User: I have an antibody Fv and the antigen it should bind, a HicB-like antitoxin domain. What are the sequences?

Advisor: The target comes first, then the starting binder, a VH paired with a VL. Residues are numbered straight along each chain, not by an antibody scheme.

Target: MPHYLIEIFWSDEDDGYIATVPDLPGCSAWGKTQTEAAREIEPAMTAWIDACRKSGDPIPNPSTQARQAA

Starting binder: VH: QVQLQQPGAELVKPGASVKVSCKASGYVVIYGSFYWVKQRPGQGLEWIGRISTLRDKTNYNQKFKGKATLTVDKSSSTAYMQLSSLTSEDSAVYYCAISAWYGPIEKEYWGQGTSVTVSS VL: DIVMTQSQKFMSTSVGDRVSVTCKASQNIGNKLAWYQQKPGQSPKALIYSASNRYSGVPDRFTGSGSGTDFTLTISNVQSEDLAEYFCQQTYGKTRTFGAGTKLELK

In silico complex, binder last:
């Protein structure tokens, strides 16, 4: 598993935390807590990459870096 | 890329029920929400509800509580909307849509719609 | 329930004009407002999220503005392909609500 950046943020609509992987478009997970969202993104990344392998698409390299202070 | 497949048309009798499918491909839908929208001929858009596959939770427009029931089959990446006790008021095009996250940006993908006709 | 009001059902315009479609929420919804375009026989297409942010592929002649209760979609330099119906949608609560729509017609 490549070392991807994971972002976690609150969603009012989903009443919980969304974890996303910027370098894996469409890869996301939900958790009631930040810890839960971080746990759920791991199998989501595995499933996303498996879908790439089945379709023959290249697996993206990690290229997104953590943002500097705003 | 996400694609949503809906049946083109459903012809049903008054008082019956119909179950409209919405199959997602090109993306694993267990990480998103399906939305359903009604549009009667020549009318505007009515938001019916959503089902969150990750949270196993639904939210309905009050108008459609008791009329619409939303479910999802995660193994087939297919959302369903069941309409009960059909009347001519239920004759409409029904759209499904899905939201997906591209990093911090949410994107929406729409089906082509299912024309439900309730024939007396 | 949050009611979204588009007071104009129809608006007439000409190619090259600037037109503004308005939408009013029944309560303060912050910036939680989306705009949709629908052409005859087609599915709706999302244009704007969070009141002012364009989705990818939406021409920059489409501009969303407003916050709180009063929102505007402005189309500058109207093109013939912009003649469609426009819906606002509140995205504030756990449910969403569309406005009744505004049809943009050629003079």
């Amino acid at each position: 598993m490549p070392h991807y950046l994971i972002e976690i943020f609150w969603s009012d609509e989903d009443d919980g935390y969304i974890a996303t992987v910027p370098d894996l478009p469409g890869c996301s997970a939900w958790g009631k807590t930040q810890t839960e969202a971080a746990r759920e993104i791991e199998p989501a990344m595995t499933a996303w990459i498996d879908a790439c392998r089945k379709s023959g698409d290249p697996i993206p390299n990690p290229s997104t870096q953590a943002r500097q202070a705003a | 890329q996400v694609q949503l497949q809906q049946p083109g048309a459903e012809l049903v009798k008054p008082g019956a029920s119909v179950k409209v499918s919405c199959k997602a491909s090109g993306y694993v839908v267990i990480y998103g929400s399906f939305y359903w929208v009604k549009q009667r001929p020549g009318q505007g858009l009515e938001w019916i509800g959503r089902i969150s596959t990750l949270r196993d939770k639904t939210n309905y427009n009050q108008k459609f509580k008791g009329k619409a029931t939303l479910t999802v089959d995660k193994s087939s990446s297919t959302a369903y909307m069941q309409l009960s006790s059909l009347t001519s008021e239920d004759s409409a095009v029904y759209y499904c849509a899905i939201s997906a996250w591209y990093g911090p940006i949410e994107k929406e993908y729409w089906g082509q719609g299912t024309s439900v006709t309730v024939s007396s | 329930d949050i009611v979204m009001t588009q007071s104009q059902k129809f608006m007439s315009t000409s190619v090259g004009d600037r037109v503004s479609v308005t939408c009013k929420a029944s309560q303060n919804i912050g910036n939680k407002l989306a705009w949709y375009q629908q052409k005859p026989g087609q599915s709706p297409k999302a244009l704007i999220y969070s009141a002012s942010n364009r989705y990818s592929g939406v021409p920059d002649r489409f501009t969303g503005s407003g916050s709180g209760t009063d929102f505007t979609l402005t189309i500058s330099n109207v093109q013939s392909e912009d003649l469609a119906e426009y819906f606002c949608q509140q995205t504030y609560g756990k449910t969403r609500t569309f406005g009744a729509g505004t049809k943009l017609e050629l003079k």

User: Where does the starting binder sit, and how do we know?

Advisor: The structures are computed, and every effect on binding is likewise read from a structure prediction model's scoring of the interface; nothing here is measured. In the modelled complex, the target offers an acidic stretch, E13, D14 and D15, beside a strand surface that includes F9, I18 and T20. VH R50 and VL K94 and R96 lie near the acids, while VH W101 covers the strand surface. VH Y102 rests on target P25, and VH Y27 and Y31 reach target G26, S28 and A44. One oddity is VH E106, a negative charge close to target E13.

User: Start with CDR-H1. What does the swap I30G in VH do?

Advisor: The I30G variant is more likely to bind, by the model, so it becomes the parent. I30 has no lasting contact with the target, whereas G30 lightly meets target G26, C27 and S28. Nearby, VH Y27 now lies against target W48 and VL K94 forms a salt bridge with target D15, though VH Y31 loses S28 and VH L54 loses W30. A likely reason is that glycine, having no side chain, lets the loop come closer.

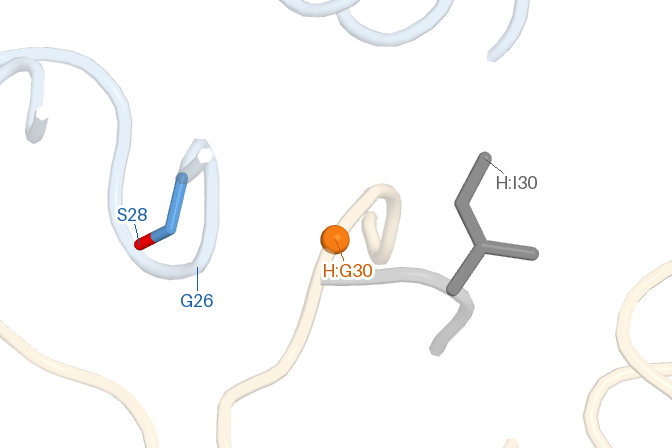
VH I30G beside target G26 and S28, with the old side chain in gray, the new one in orange and the target's residues in blue. Dashes in these pictures mark polar contacts in a single prediction; a bond that most other predictions lack is treated as absent in the text.

User: On that parent, what about W101S in CDR-H3 of VH?

Advisor: It is less likely to bind, by the model, and the parent stays. W101 covers target F9, I18 and T20; S101 only grazes F9. VH Y102 also loses its contact with target P25. Serine is probably too small and too polar to replace a broad aromatic ring on this surface.

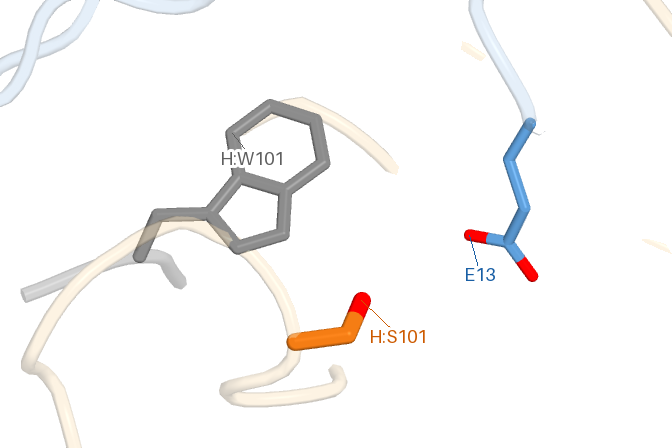
VH W101S, with target E13 drawn.

User: Then keep an aromatic ring there and change its neighbor too: W101F/Y102I in VH?

Advisor: By the model, this variant is also less likely to bind, and it is not carried forward. F101 still covers target F9 and T20 but loses I18, while I102 keeps its contact with P25. VH Y31 even gains a hydrogen bond to target D14, although VH Y27 loses W48. The contacts don't clearly explain the drop, and the pair can't show which swap matters more.

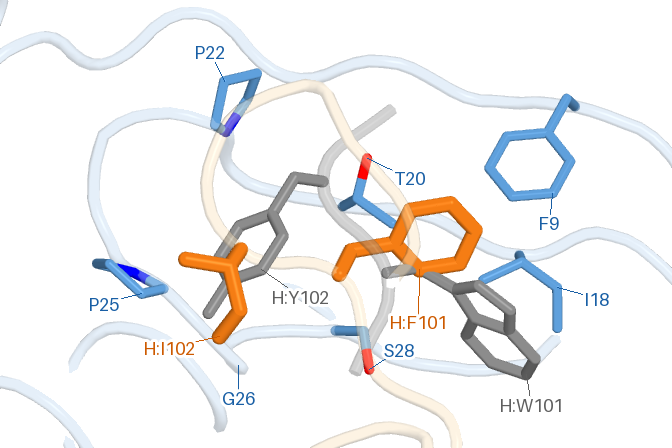
VH W101F/Y102I near target F9, I18, T20, P22, P25, G26 and S28.

User: What if two positive charges go, with R50N in VH and K94N in VL?

Advisor: That variant is less likely to bind, by the model, so the parent is unchanged. R50 forms salt bridges with target E13 and D14, and K94 pairs with D15 and hydrogen-bonds to the backbone of D12. Neither asparagine is placed with any confidence. Asparagine is neutral, so it can't replace a salt bridge to these acids, but the two losses aren't separated.

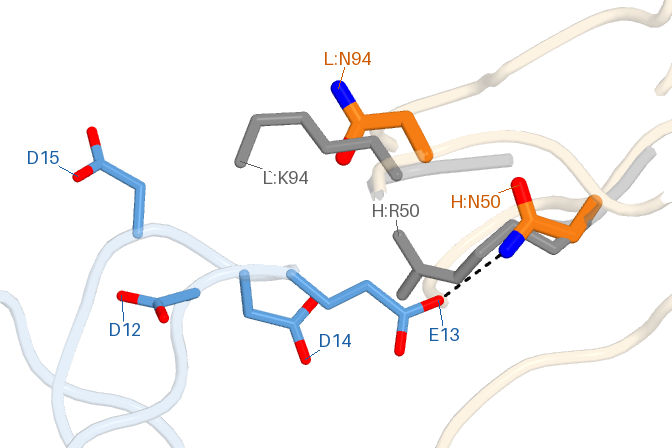
VH R50N and VL K94N near target D12, E13, D14 and D15.

User: Back in CDR-H1, how does V29E in VH fare?

Advisor: V29E is less likely to bind, by the model, and is dropped. V29 sits against target W48, but E29 merely grazes G26. VH K57 picks up contacts with target E13 and D14, which evidently doesn't make up for it. A charged side chain is probably a poor substitute for a greasy one beside tryptophan.

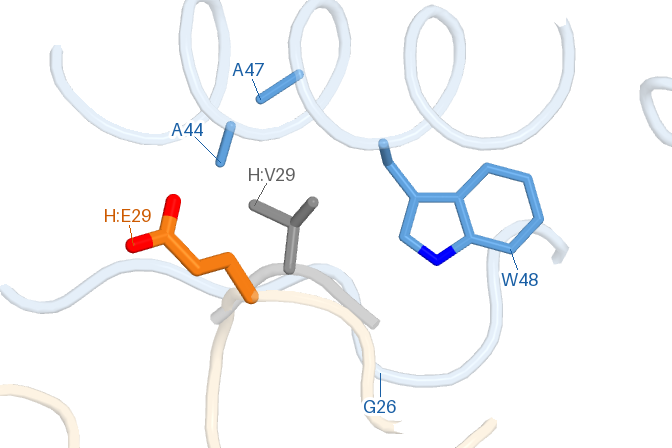
VH V29E near target G26, A44, A47 and W48.

User: Now a triple swap in VH: Y35H/W101Y/E106K?

Advisor: This one is more likely to bind, by the model, and all three swaps join the parent. H35 gives up the hydrogen bond that Y35 makes to target E13. Y101 lies on target F9, I18 and D14 and hydrogen-bonds to S11 and D14, though it leaves T20. K106 forms salt bridges with E13 and D14 where E106 had faced E13 with like charge. VH Y31 gains contacts with D14 and I18, while VH R50 loses E13. Turning a likely repulsion into attraction is a plausible source of the gain, but the three swaps are tested only together.

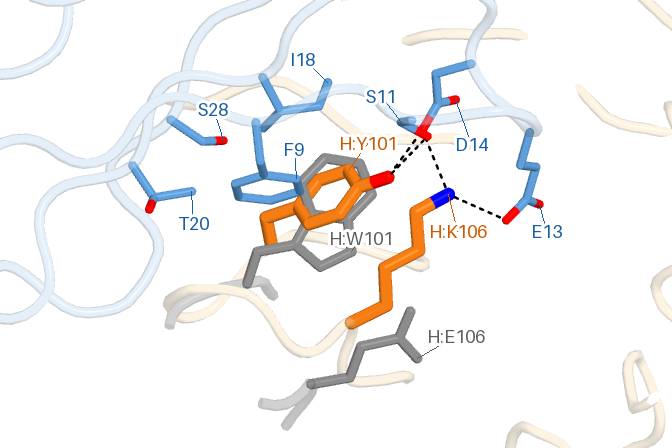
VH W101Y and E106K near target F9, S11, E13, D14, I18, T20 and S28.

User: With Y101 in place, what does Y102I in VH do by itself?

Advisor: It is far less likely to bind, by the model, and the parent stays. Y102 rests on target P25 and G26; I102 has no stable contact, and the whole binding pose shifts. VH V29 loses target A47 and VH P104 loses F9. Isoleucine lacks tyrosine's aromatic ring, which may matter beside proline, but the size of the drop goes with the shifted pose as a whole.

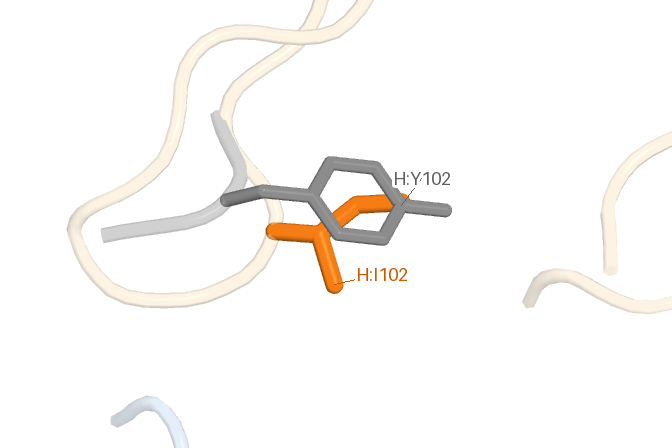
VH Y102I, with no target residue close enough to be drawn.

User: And Y27S in VH?

Advisor: By the model, Y27S is less likely to bind, so Y27 remains. In this parent Y27 only skims target G26, and S27 only skims W48 and A51, so position 27 itself says little. The clearer change is at VH Y31, which loses its hydrogen bond to target D14 and its contacts with D14 and I18. Why the swap disturbs Y31 isn't clear from the contacts.

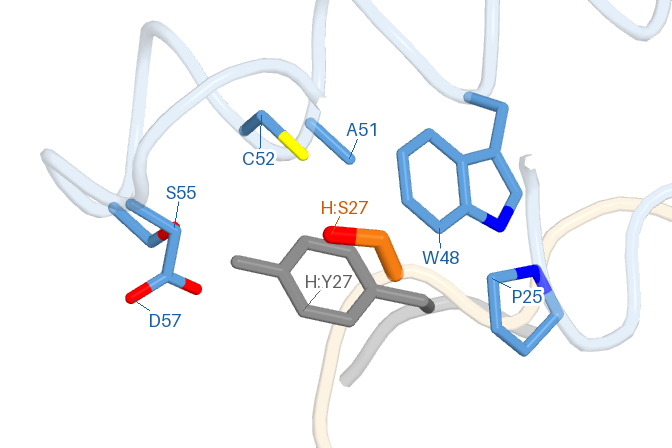
VH Y27S near target P25, W48, A51, C52, S55 and D57.

User: What about adding a lysine to each chain, L54K in VH and T91K in VL?

Advisor: The L54K/T91K variant is more likely to bind, by the model, and both lysines are kept. Neither original residue has a stable contact in this parent. K54 forms a salt bridge with target E40, K91 lightly meets E13, and VH Y27 gains S55. Added positive charge plausibly suits the target's acids, with K54 showing the clearer new contact, though the swaps aren't tested apart.

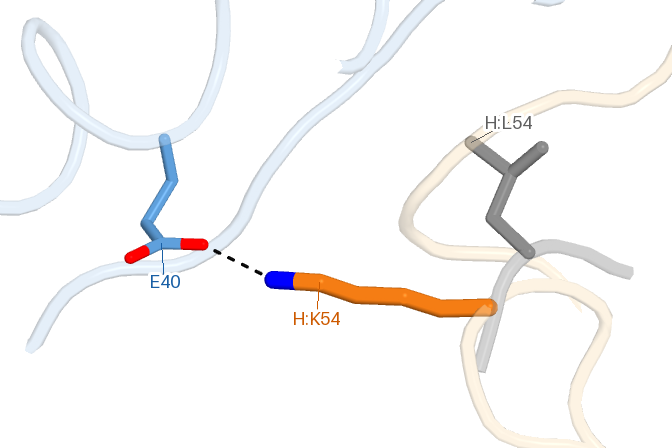
VH L54K reaching target E40.

User: Next, R55K/Y102I in VH?

Advisor: This pair is less likely to bind, by the model, and the parent stays. Position 55 has no stable contact before or after. I102 only grazes target P25 and G26, where Y102 lies firmly against them. The thinner contact at 102 may contribute, but the pair leaves the cause open.

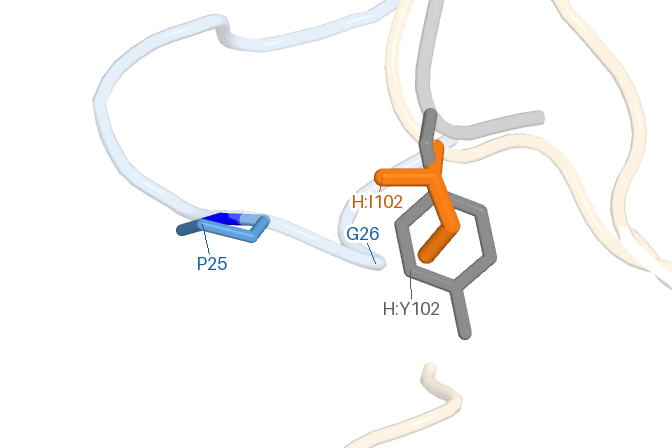
VH Y102I near target P25 and G26.

User: And G32F in CDR-H1 of VH?

Advisor: G32F is more likely to bind, by the model, and is carried forward. Neither G32 nor F32 has a stable contact with the target, and the one listed change nearby is a loss, VH Y27 from target S55. The contacts don't explain this gain.

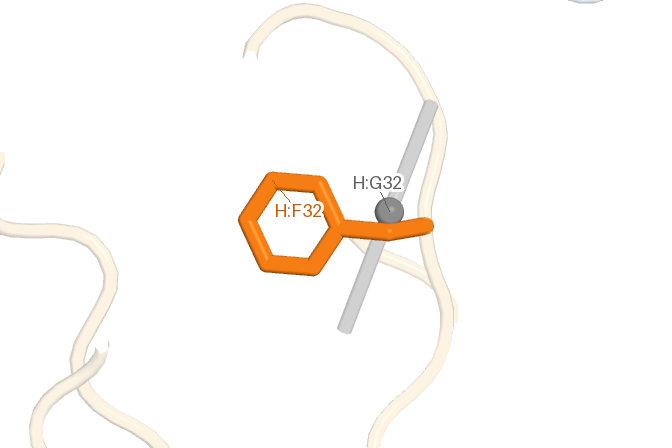
VH G32F, with no target residue close enough to be drawn.

User: Does Y102I in VH behave the same way on this new parent?

Advisor: No: here it is about as likely to bind as the parent, by the model, so Y102 stays. I102 again only grazes target P25 and G26. VH R50 loses its salt bridge with D14 and VH P104 loses F9, while VH Y101 trades D14 packing for T20. The pose doesn't shift as it did before, which may be why the cost disappears; the effect of this swap depends on its surroundings.

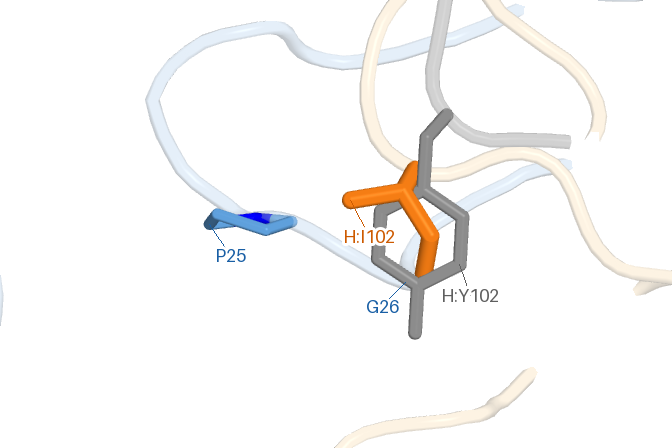
VH Y102I on the newer parent, near target P25 and G26.

User: What if three tyrosines change at once, Y27F/Y31L/Y102Q in VH?

Advisor: That variant is far less likely to bind, by the model, and is not adopted. In this parent Y27 covers target W48, A51 and C52 and hydrogen-bonds to D57; F27 keeps only W48. L31 holds on to D14 and W30 but loses I18, A29 and the side-chain hydrogen bond to D14. Q102 keeps P25 and loses G26. Phenylalanine and leucine can't make the hydrogen bonds tyrosine makes, which probably contributes, though no single swap can be blamed.

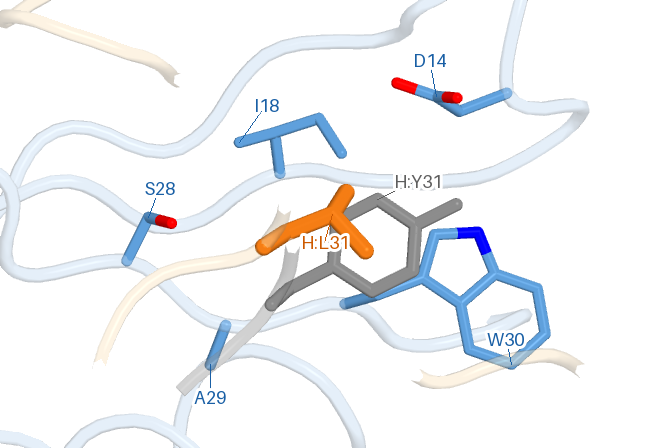
VH Y31L near target D14, I18, S28, A29 and W30.

User: And Y31H/Y101L in VH?

Advisor: This is also far less likely to bind, by the model, so the parent holds. H31 keeps every contact of Y31, including the hydrogen bond to target D14. L101 keeps only F9, losing I18, D14 and the hydrogen bonds to S11 and D14, and VH K106 loses its salt bridge with D14. The contacts point towards position 101, where leucine has no polar group to offer, but the pair doesn't prove it.

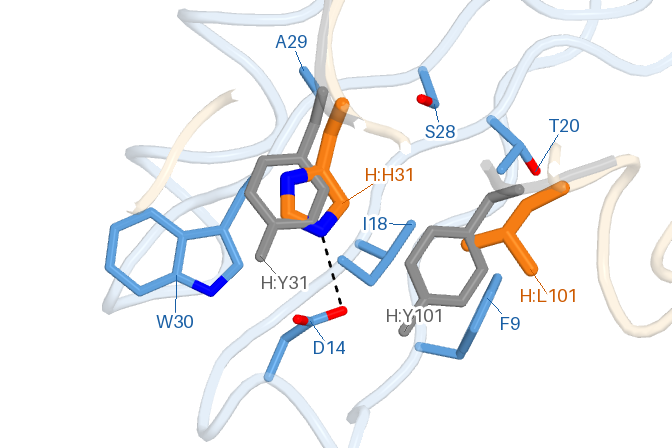
VH Y31H/Y101L near target F9, D14, I18, T20, S28, A29 and W30.

User: How about Y27N/V29I/G30V, all in CDR-H1 of VH?

Advisor: By the model, the triple is far less likely to bind, and the parent stays. N27 loses all of Y27's contacts. I29 moves to target G26, giving up A47, W48 and V29's backbone hydrogen bonds with G26 and S28. V30 does gain A44 and W48, plus a backbone bond with G26. Side-chain bulk at position 30 may push the loop out of place, but the three effects can't be separated.

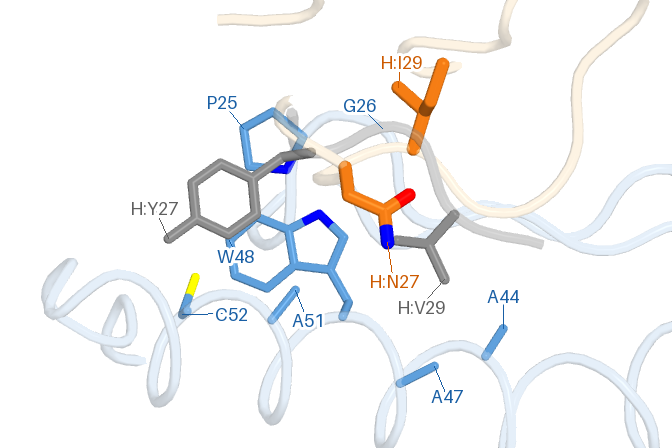
VH Y27N/V29I near target P25, G26, A44, A47, W48, A51 and C52.

User: Then Y27K in VH alone?

Advisor: Y27K is about as likely to bind as the parent, by the model, so Y27 is retained. K27 still covers target W48, A51 and C52, and it replaces the hydrogen bond to D57 with a salt bridge. Lysine's long chain and positive charge plausibly do the same job as tyrosine here.

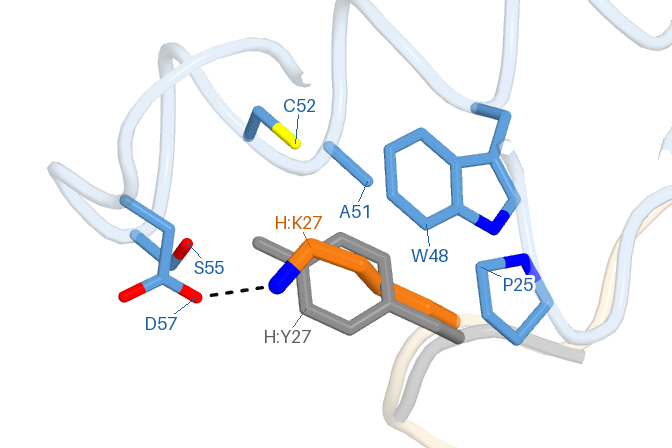
VH Y27K near target P25, W48, A51, C52, S55 and D57.

User: And Y27L/R50L/G103T in VH?

Advisor: It is less likely to bind, by the model, and the parent stands. L27 only skims target G26, L50 makes no stable contact where R50 had a salt bridge with D14, and T103 keeps a light touch on T20 but not F9. Leucine can't pair with an acid, so R50L probably hurts, though its share is unknown.

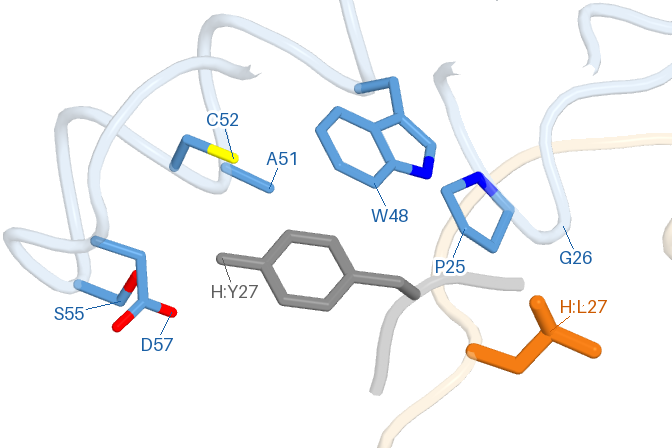
VH Y27L near target P25, G26, W48, A51, C52, S55 and D57.

User: So which design comes out on top?

Advisor: The parent that has stood since G32F. It differs from the start by I30G, G32F, Y35H, L54K, W101Y and E106K in VH and T91K in VL, and it is far more likely to bind than the start, by the model.

Final binder: VH: QVQLQQPGAELVKPGASVKVSCKASGYVVGYFSFHWVKQRPGQGLEWIGRISTKRDKTNYNQKFKGKATLTVDKSSSTAYMQLSSLTSEDSAVYYCAISAYYGPIKKEYWGQGTSVTVSS VL: DIVMTQSQKFMSTSVGDRVSVTCKASQNIGNKLAWYQQKPGQSPKALIYSASNRYSGVPDRFTGSGSGTDFTLTISNVQSEDLAEYFCQQKYGKTRTFGAGTKLELK

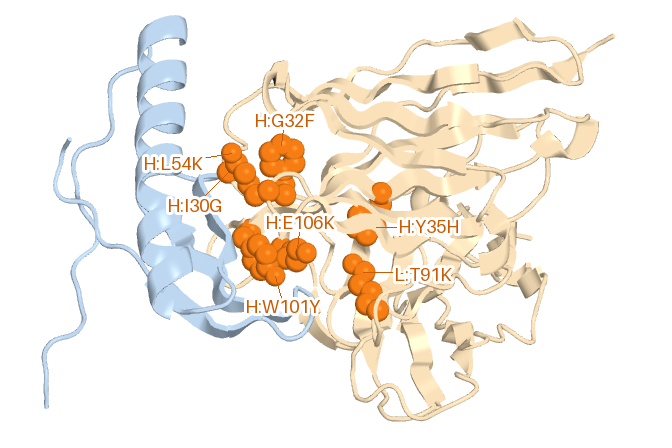
The whole final complex, target pale blue and binder pale orange, with the side chains that differ from the start as orange spheres.

User: What does this target want from a binder?

Advisor: The predictions favor positive charge facing the acids E13, D14 and D15. VH R50 and K106 and VL K94 and R96 supply it in the final model, and VH K54 may add a link to E40. Avoid a negative charge at VH 106, and neutral residues at VH 50 or VL 94, though those lessons come from combined swaps.

At VH 101, facing F9 and I18, they favor a large aromatic. Tyrosine, which also hydrogen-bonds to S11 and D14, is in the best design; serine alone does worse, and phenylalanine and leucine do worse in combinations.

In CDR-H1, keep V29 greasy near A47 and W48, keep G30 small, and keep Y31 by D14 and I18. At VH 27, near W48 and D57, tyrosine and lysine look equivalent, while serine alone does worse, as do variants that include phenylalanine, asparagine or leucine. F32 helps for reasons the contacts don't show. Y102 is the safer choice against P25 and G26, since isoleucine ranges from harmless to very costly depending on the rest of the design.